# Exploring a nanobody interface with an ester cyclase

The target, an ester cyclase from Aliterella atlantica: MNQKNVDALDNLIAADVVTHGDALIPTVWGREAVKNGIKALLAAFPNVQFTVERLFAEVDKVVVHVRANGTHTGAWLGAAPTNRDMVWNASAIARFVDGKLVEVWIIQDELGMMQQLGLIPTPGQQ

The starting binder, a 125-residue nanobody: QVQLVESGGGSVQAGGSLRLSCAASGYTDGIDDMGWFRQAPGKEREGVAALNVDGGSTYYADSVKGRFTVSLDNAKNTVYLQMNSLKPEDTALYYCAAVLKPTPDTRILGSNVYWGQGTQVTVSA

This is the structural model for those sequences.
Amino acid sequence: MNQKNVDALDNLIAADVVTHGDALIPTVWGREAVKNGIKALLAAFPNVQFTVERLFAEVDKVVVHVRANGTHTGAWLGAAPTNRDMVWNASAIARFVDGKLVEVWIIQDELGMMQQLGLIPTPGQQ
Amino acid sequence: QVQLVESGGGSVQAGGSLRLSCAASGYTDGIDDMGWFRQAPGKEREGVAALNVDGGSTYYADSVKGRFTVSLDNAKNTVYLQMNSLKPEDTALYYCAAVLKPTPDTRILGSNVYWGQGTQVTVSA
């Protein structure tokens, strides 16, 4: 994803989309906020790759499970760049209306990300 | 029945202030997030400001940063939008939105986002 690809999302994402948050990542309100979040991810992990491992659809919803990998070369979650290679999993439920994304629920391995960044101890680590 | 009731809209001159309120009722398990969207004539509805109820984190659109403040009265389950230094470009129908904690039935069937009916804000040049 680059800046040009992010702007193409205007055709796929509703202006009033809501992305449900969790303890670490707050709920995101509106298409411009979603685009800003993607830009922040790409700034932190310019080489990030997402591999779709599972994909299901039912009526108005799509469920995707992905493996992400990238190198941490920009600020992320309050951490300065560590230059560590990171791998994490994420799943999303995406709801569509008239071909546009209107609501998303995301779960990702935030504990694993924080451990790889060195922000939280790994269990059993000394 | 889940209800979001907006109030506080009206007409004001540029540079003025308004405070919007949105009271939530009819939910059973609580609220995760509350916030505001707006829709100007001829435009799509866009996010304005939001607040996470438990964590207190906030979101503001770039166009309103520094001028608008979202806040919450937990005791009343009421979110507020303080709008200062208003501009004609802020003229819109302002919608309250809430992300409710799901019950088993609502989790299976639909969206967790609920919308109010909107309150009009008009800012004269």
């Amino acid at each position: 994803m680059n800046q040009k690809n992010v702007d193409a999302l205007d055709n796929l994402i509703a202006a009033d989309v809501v992305t449900h948050g969790d303890a670490l990542i707050p709920t995101v309100w509106g298409r411009e906020a979603v685009k800003n979040g993607i830009k922040a991810l790409l700034a932190a992990f310019p080489n990030v790759q997402f591999t779709v491992e599972r994909l299901f659809a039912e009526v108005d919803k799509v469920v995707v499970h992905v493996r992400a990998n990238g190198t941490h070369t920009g600020a992320w979650l309050g951490a300065a760049p560590t230059n560590r290679d990171m791998v994490w999993n994420a799943s999303a439920i995406a709801r569509f209306v008239d071909g546009k994304l209107v609501e998303v629920w995301i779960i990702q391995d935030e504990l694993g990300m924080m451990q790889q960044l060195g922000l939280i101890p790994t269990p059993g680590q000394q | 029945q889940v209800q979001l009731v907006e109030s506080g809209g009206g007409s004001v001159q540029a540079g003025g202030s308004l405070r919007l309120s949105c009271a939530a009722s009819g939910y059973t398990d609580g609220i995760d997030d509350m916030g505001w969207f707006r829709q100007a004539p001829g435009k799509e509805r866009e996010g304005v400001a939001a607040l996470n109820v438990d964590g207190g984190s906030t979101y503001y659109a770039d166009s309103v940063k520094g001028r608008f403040t979202v806040s919450l009265d937990n005791a009343k389950n009421t979110v507020y939008l303080q709008m200062n230094s208003l501009k004609p470009e802020d003229t819109a129908l302002y919608y309250c939105a809430a992300v409710l904690k799901p019950t088993p039935d609502t989790r299976i069937l639909g969206s967790n986002v609920y919308w109010g009916q909107g309150t009009q804000v008009t800012v004269s040049a």

The site spanned the target's loop residues between A15 and G30, a helical stretch beginning at R31, and a strand carrying E103 and W105. The binder's D33, F37, A50, Y59 and A97 gathered around the target's W29, while its CDR3 loop reached toward H20 and the strand. Positions are numbered sequentially along each chain, not by an antibody scheme. All structures and binding effects here were computed, not measured.

1. Let's talk about S to A at position 111, which was predicted to hurt binding. This CDR3 serine had hydrogen-bonded to the target's E103. Alanine lacks the hydroxyl for that bond, a likely reason the mutant found no reliable pose.

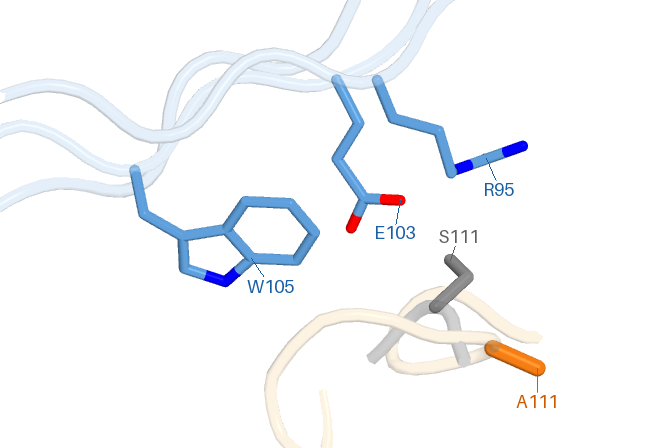
S to A at position 111 near target R95, E103 and W105, with the old side chain gray, the new one orange and target residues blue. In every panel, a dashed line is a polar contact in that particular model; a bond that most other predictions lack is treated as absent in the text.

2. Per the model, A to Y at position 50, A to E at 97 and V to Y at 113 together probably lowered affinity sharply. Both alanines had rested against the target's W29, and the valine against V18 and E103. The added bulk and charge may have crowded this surface, but the placement was uncertain and no replacement could be singled out.

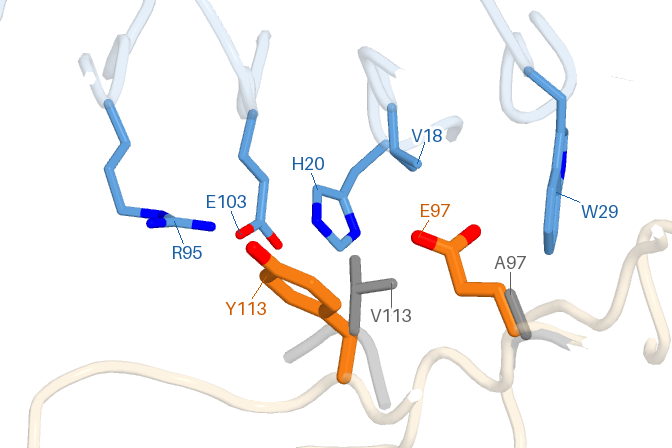
V to Y at 113 and A to E at 97, overlaid on the earlier pose near target V18, H20, W29 and E103.

3. In the mutant with Y to H at position 59, the predicted interaction weakened. The CDR2 tyrosine had lain against the target's W29 and A33. Histidine's smaller, more polar ring may have covered them less well, though no dependable pose emerged to show it.

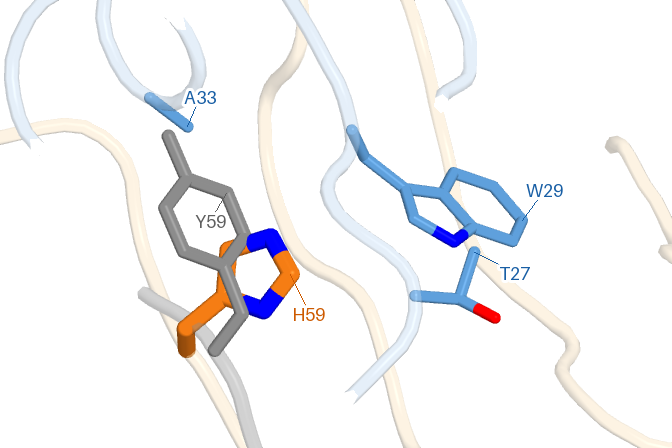
Y to H at 59 near target T27, W29 and A33.

4. Our model estimated that S to P at position 57, A to S at 97 and V to I at 99 jointly diminished binding. The original residues had grazed the target's P26, met W29 and leaned on H20, respectively. Backbone stiffness, added polarity or extra bulk could each have contributed to the unsettled pose.

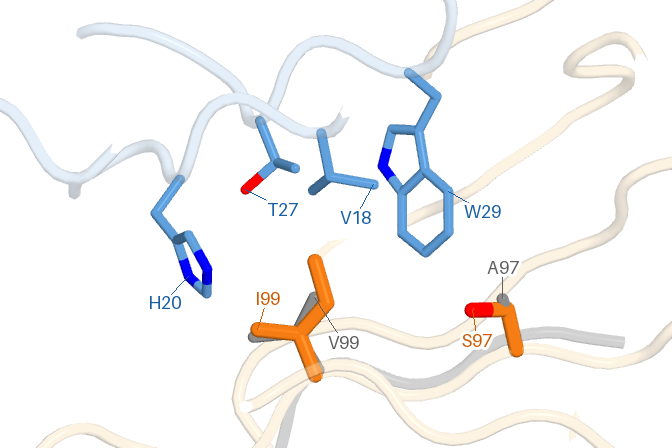
V to I at 99 and A to S at 97 near target V18, H20, T27 and W29.

5. Combining D to N at position 33, S to L at 57 and N to T at 112 yielded a binder expected to grip far less firmly than the current lead. The aspartate had hydrogen-bonded to the target's T27, and the asparagine to E103 and W105, while the serine had only brushed P26. Disturbed hydrogen bonds were a plausible cause, but the mutant could not be placed with confidence.

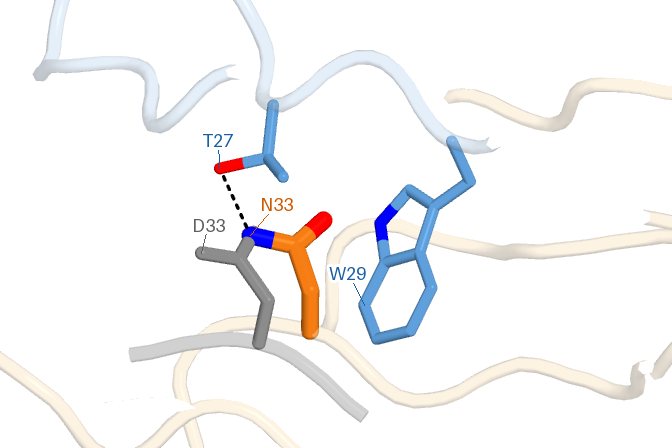
D to N at 33 near target T27 and W29.

6. Next came P to E at position 104, which left predicted binding about the same. Neither residue made lasting contact with the target from this part of CDR3. The starting design remained the current lead.

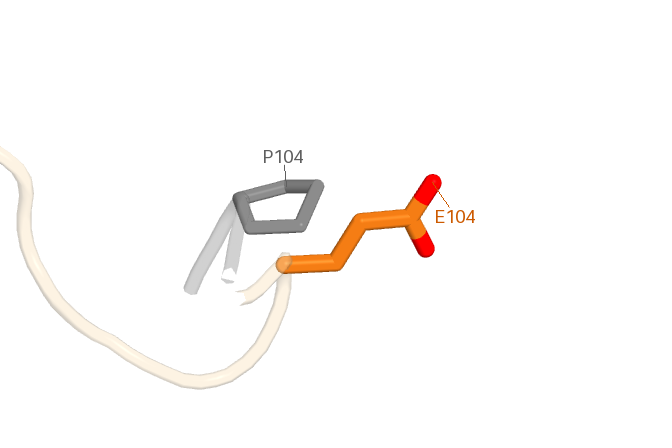
P to E at 104, with no target residue close enough to draw.

7. According to the model, G to I at position 35 probably cost a great deal of affinity. The CDR1 glycine had sat just within reach of the target's W29. No convincing pose survived, suggesting there was little room for a branched side chain.

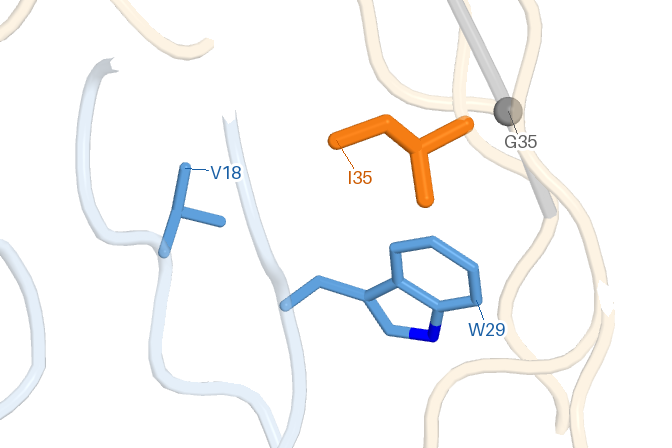
G to I at 35 near target V18 and W29.

8. With D to R at position 32, the modelled interaction strengthened, and this mutant became the current lead. The CDR1 aspartate had made no steady contact, and arginine only grazed the target's G21. Removing a negative charge near the target's D22 may have helped. Elsewhere, binder N52 settled against P26, while binder F37, Y59 and V113 lost their respective contacts with V18, W29 and E103.

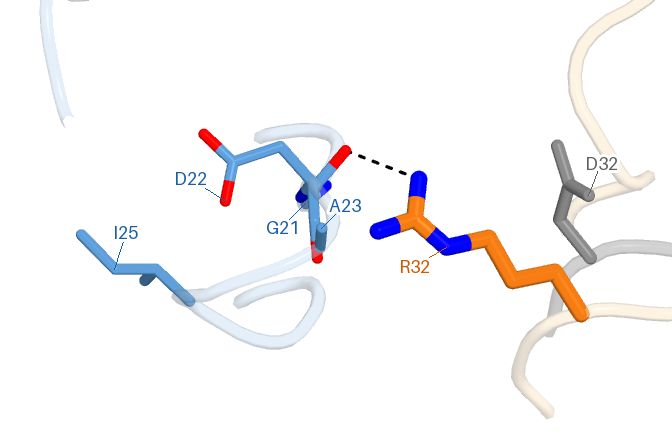
D to R at 32 near target G21, D22, A23 and I25.

9. The model estimated that N to D at position 52, S to T at 57 and V to P at 113 together greatly reduced binding. Positions 52 and 57 had bordered the target's P26, and the valine had covered V18. A new charge or a proline-distorted backbone might explain the lack of a clear pose, but their effects were not separated.

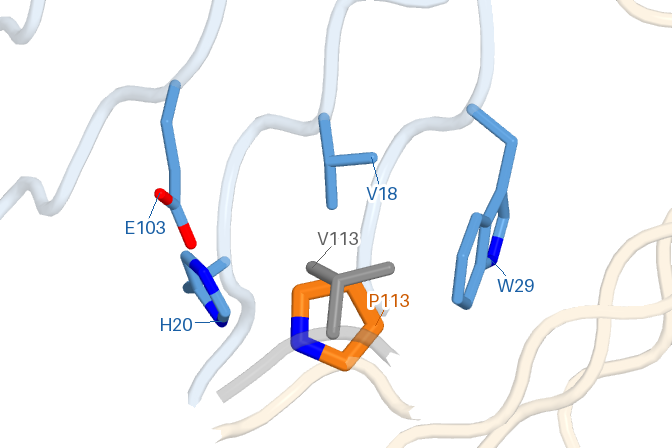
V to P at 113 near target V18, H20, W29 and E103.

10. Replacing N with K at position 112 gave a binder predicted to hold on more firmly, and it took over as the current lead. By now the asparagine had been only skimming the target's H20, E103 and W105, and lysine skimmed just H20. Binder S111 gained a backbone hydrogen bond to W105, while binder V99 lost contact with H20. The benefit may have come from that rearrangement, or from positive charge near the target's E103, though no salt bridge appeared.

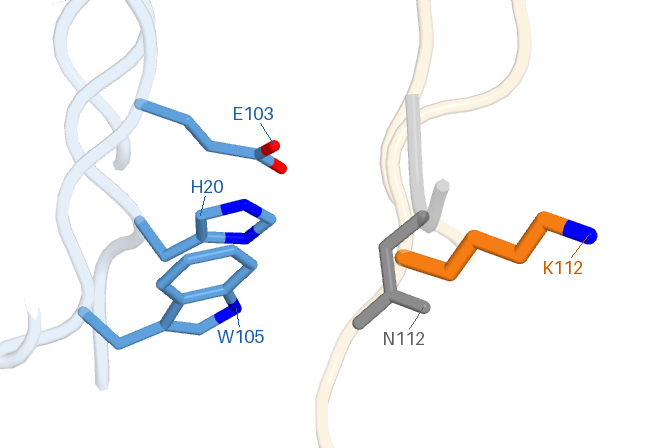
N to K at 112 near target H20, E103 and W105.

11. Consider D to A at position 33, G to P at 35 and S to T at 111, a combination predicted to hurt binding badly. The aspartate had bonded to the target's T27, the glycine had adjoined W29, and the serine had bonded to H20 and W105. Alanine removed a hydrogen-bonding group and the others added bulk, but with the pose in doubt, the cause stayed open.

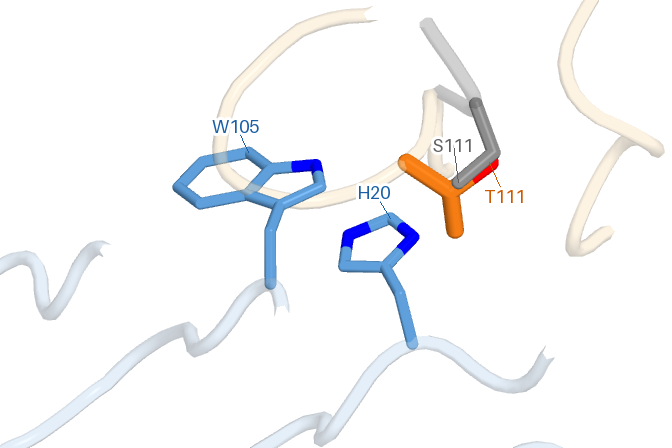
S to T at 111, overlaid on the earlier pose near target H20 and W105.

12. Per the model, A to I at position 97 probably lowered affinity steeply. Alanine's methyl group had nestled against the target's W29, whereas the isoleucine mutant had no trustworthy pose. Since both residues are hydrophobic, size or shape was the likelier problem.

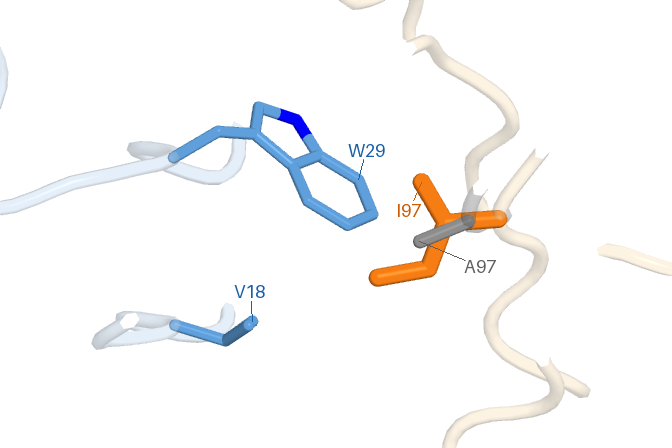
A to I at 97 near target V18 and W29.

13. In the mutant with I to Y at position 108, the computed interaction was essentially preserved. Neither side chain engaged the target from this CDR3 position, and the current lead stayed in place.

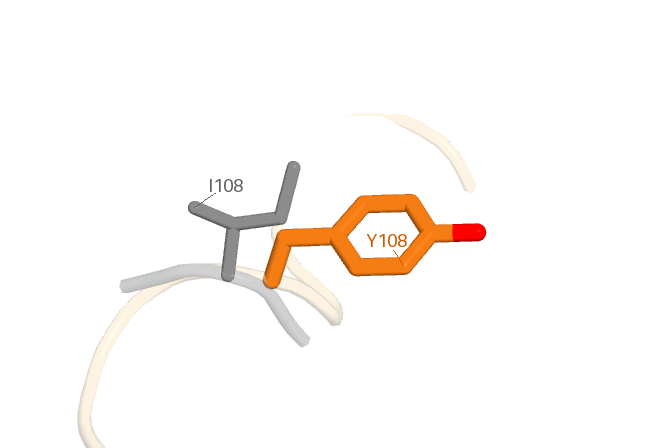
I to Y at 108, with no target residue close enough to draw.

14. Our model estimated that G to S at position 30, I to Y at 108 and G to S at 110 together boosted binding, making this the current lead. None of these positions touched the target steadily before or after. However, binder R32 now packed against G21 and D22, and binder D33 gained a hydrogen bond to T27's backbone. The serines may have steadied CDR1 and CDR3, but neither was tested alone, and the tyrosine had made little difference by itself.

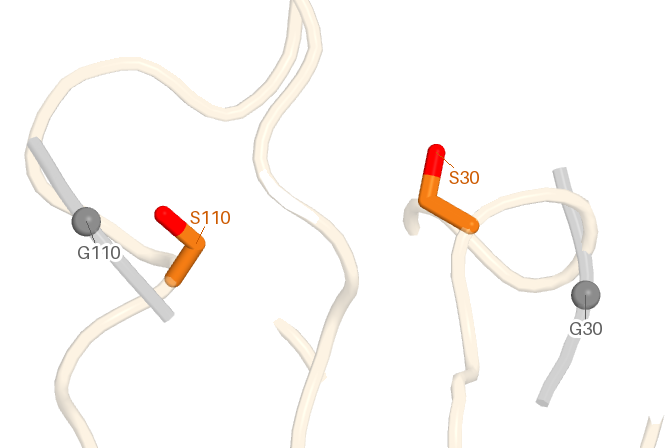
G to S at 110 and 30, with the old binder overlaid on the new pose and no target residue close enough to draw.

15. Swapping R for W at position 32 produced a binder expected to grip about as firmly as the current lead, which was retained. Arginine had hydrogen-bonded to the backbone of the target's G21 and lain against G21 and D22, while tryptophan made no steady contact. Those contacts therefore seemed dispensable, and shedding the original aspartate may have mattered more.

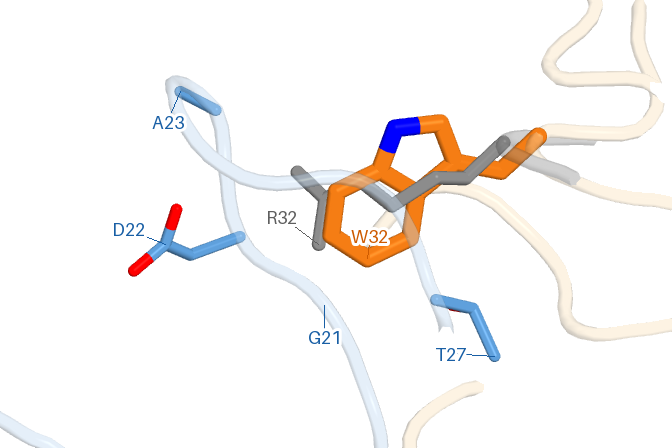
R to W at 32 near target G21, D22, A23 and T27.

16. Let's talk about R to D at position 32, S to G at 110 and K to N at 112. Together these reversions were predicted to weaken binding greatly. Position 32 lost its hold on the target's G21 and D22, and the binder's contacts with P26 and the backbones of T27 and A33 also went. Glycine brushed W105, and asparagine regained hydrogen bonds to E103 and W105, yet these and other gains did not compensate. Repulsion from the target's D22 may have contributed, though it was not isolated here.

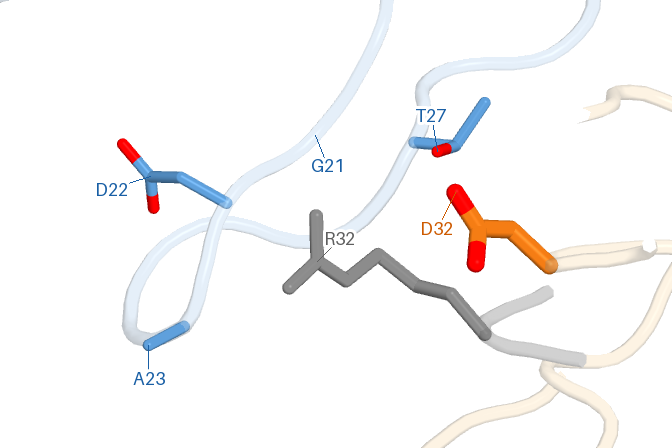
R to D at 32 near target G21, D22, A23 and T27.

The best design was mutant 14, carrying G to S at 30, D to R at 32, I to Y at 108, G to S at 110 and N to K at 112. Its predicted binding was far better than the start's, with moderate confidence in the interface.

Its sequence: QVQLVESGGGSVQAGGSLRLSCAASGYTDSIRDMGWFRQAPGKEREGVAALNVDGGSTYYADSVKGRFTVSLDNAKNTVYLQMNSLKPEDTALYYCAAVLKPTPDTRYLSSKVYWGQGTQVTVSA

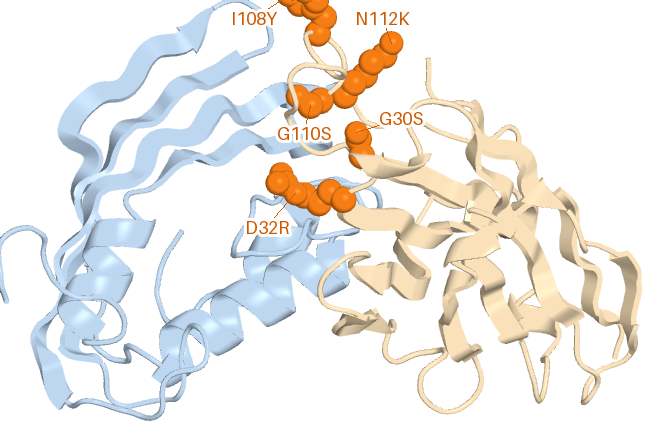
The final complex, with the target pale blue, the binder pale orange and side chains that differ from the start as orange spheres.

For this target, the predictions favored a close fit around W29, supplied by binder D33, F37, A50, A97, V99 and V113, with small residues at 35 and 97. They also favored tyrosine at 59 against the target's A33, serine at 111 and lysine at 112 near H20 and W105, and arginine or tryptophan over aspartate at 32.

The final model also held hydrogen bonds from binder D33 to T27, and salt bridges from binder E44 to R31 and K100 and from binder R45 to D16. None of these binder residues was tested individually. The predictions argued against bulk at binder positions 35 and 97, losing the hydroxyl at 111, and negative charge near the target's D22.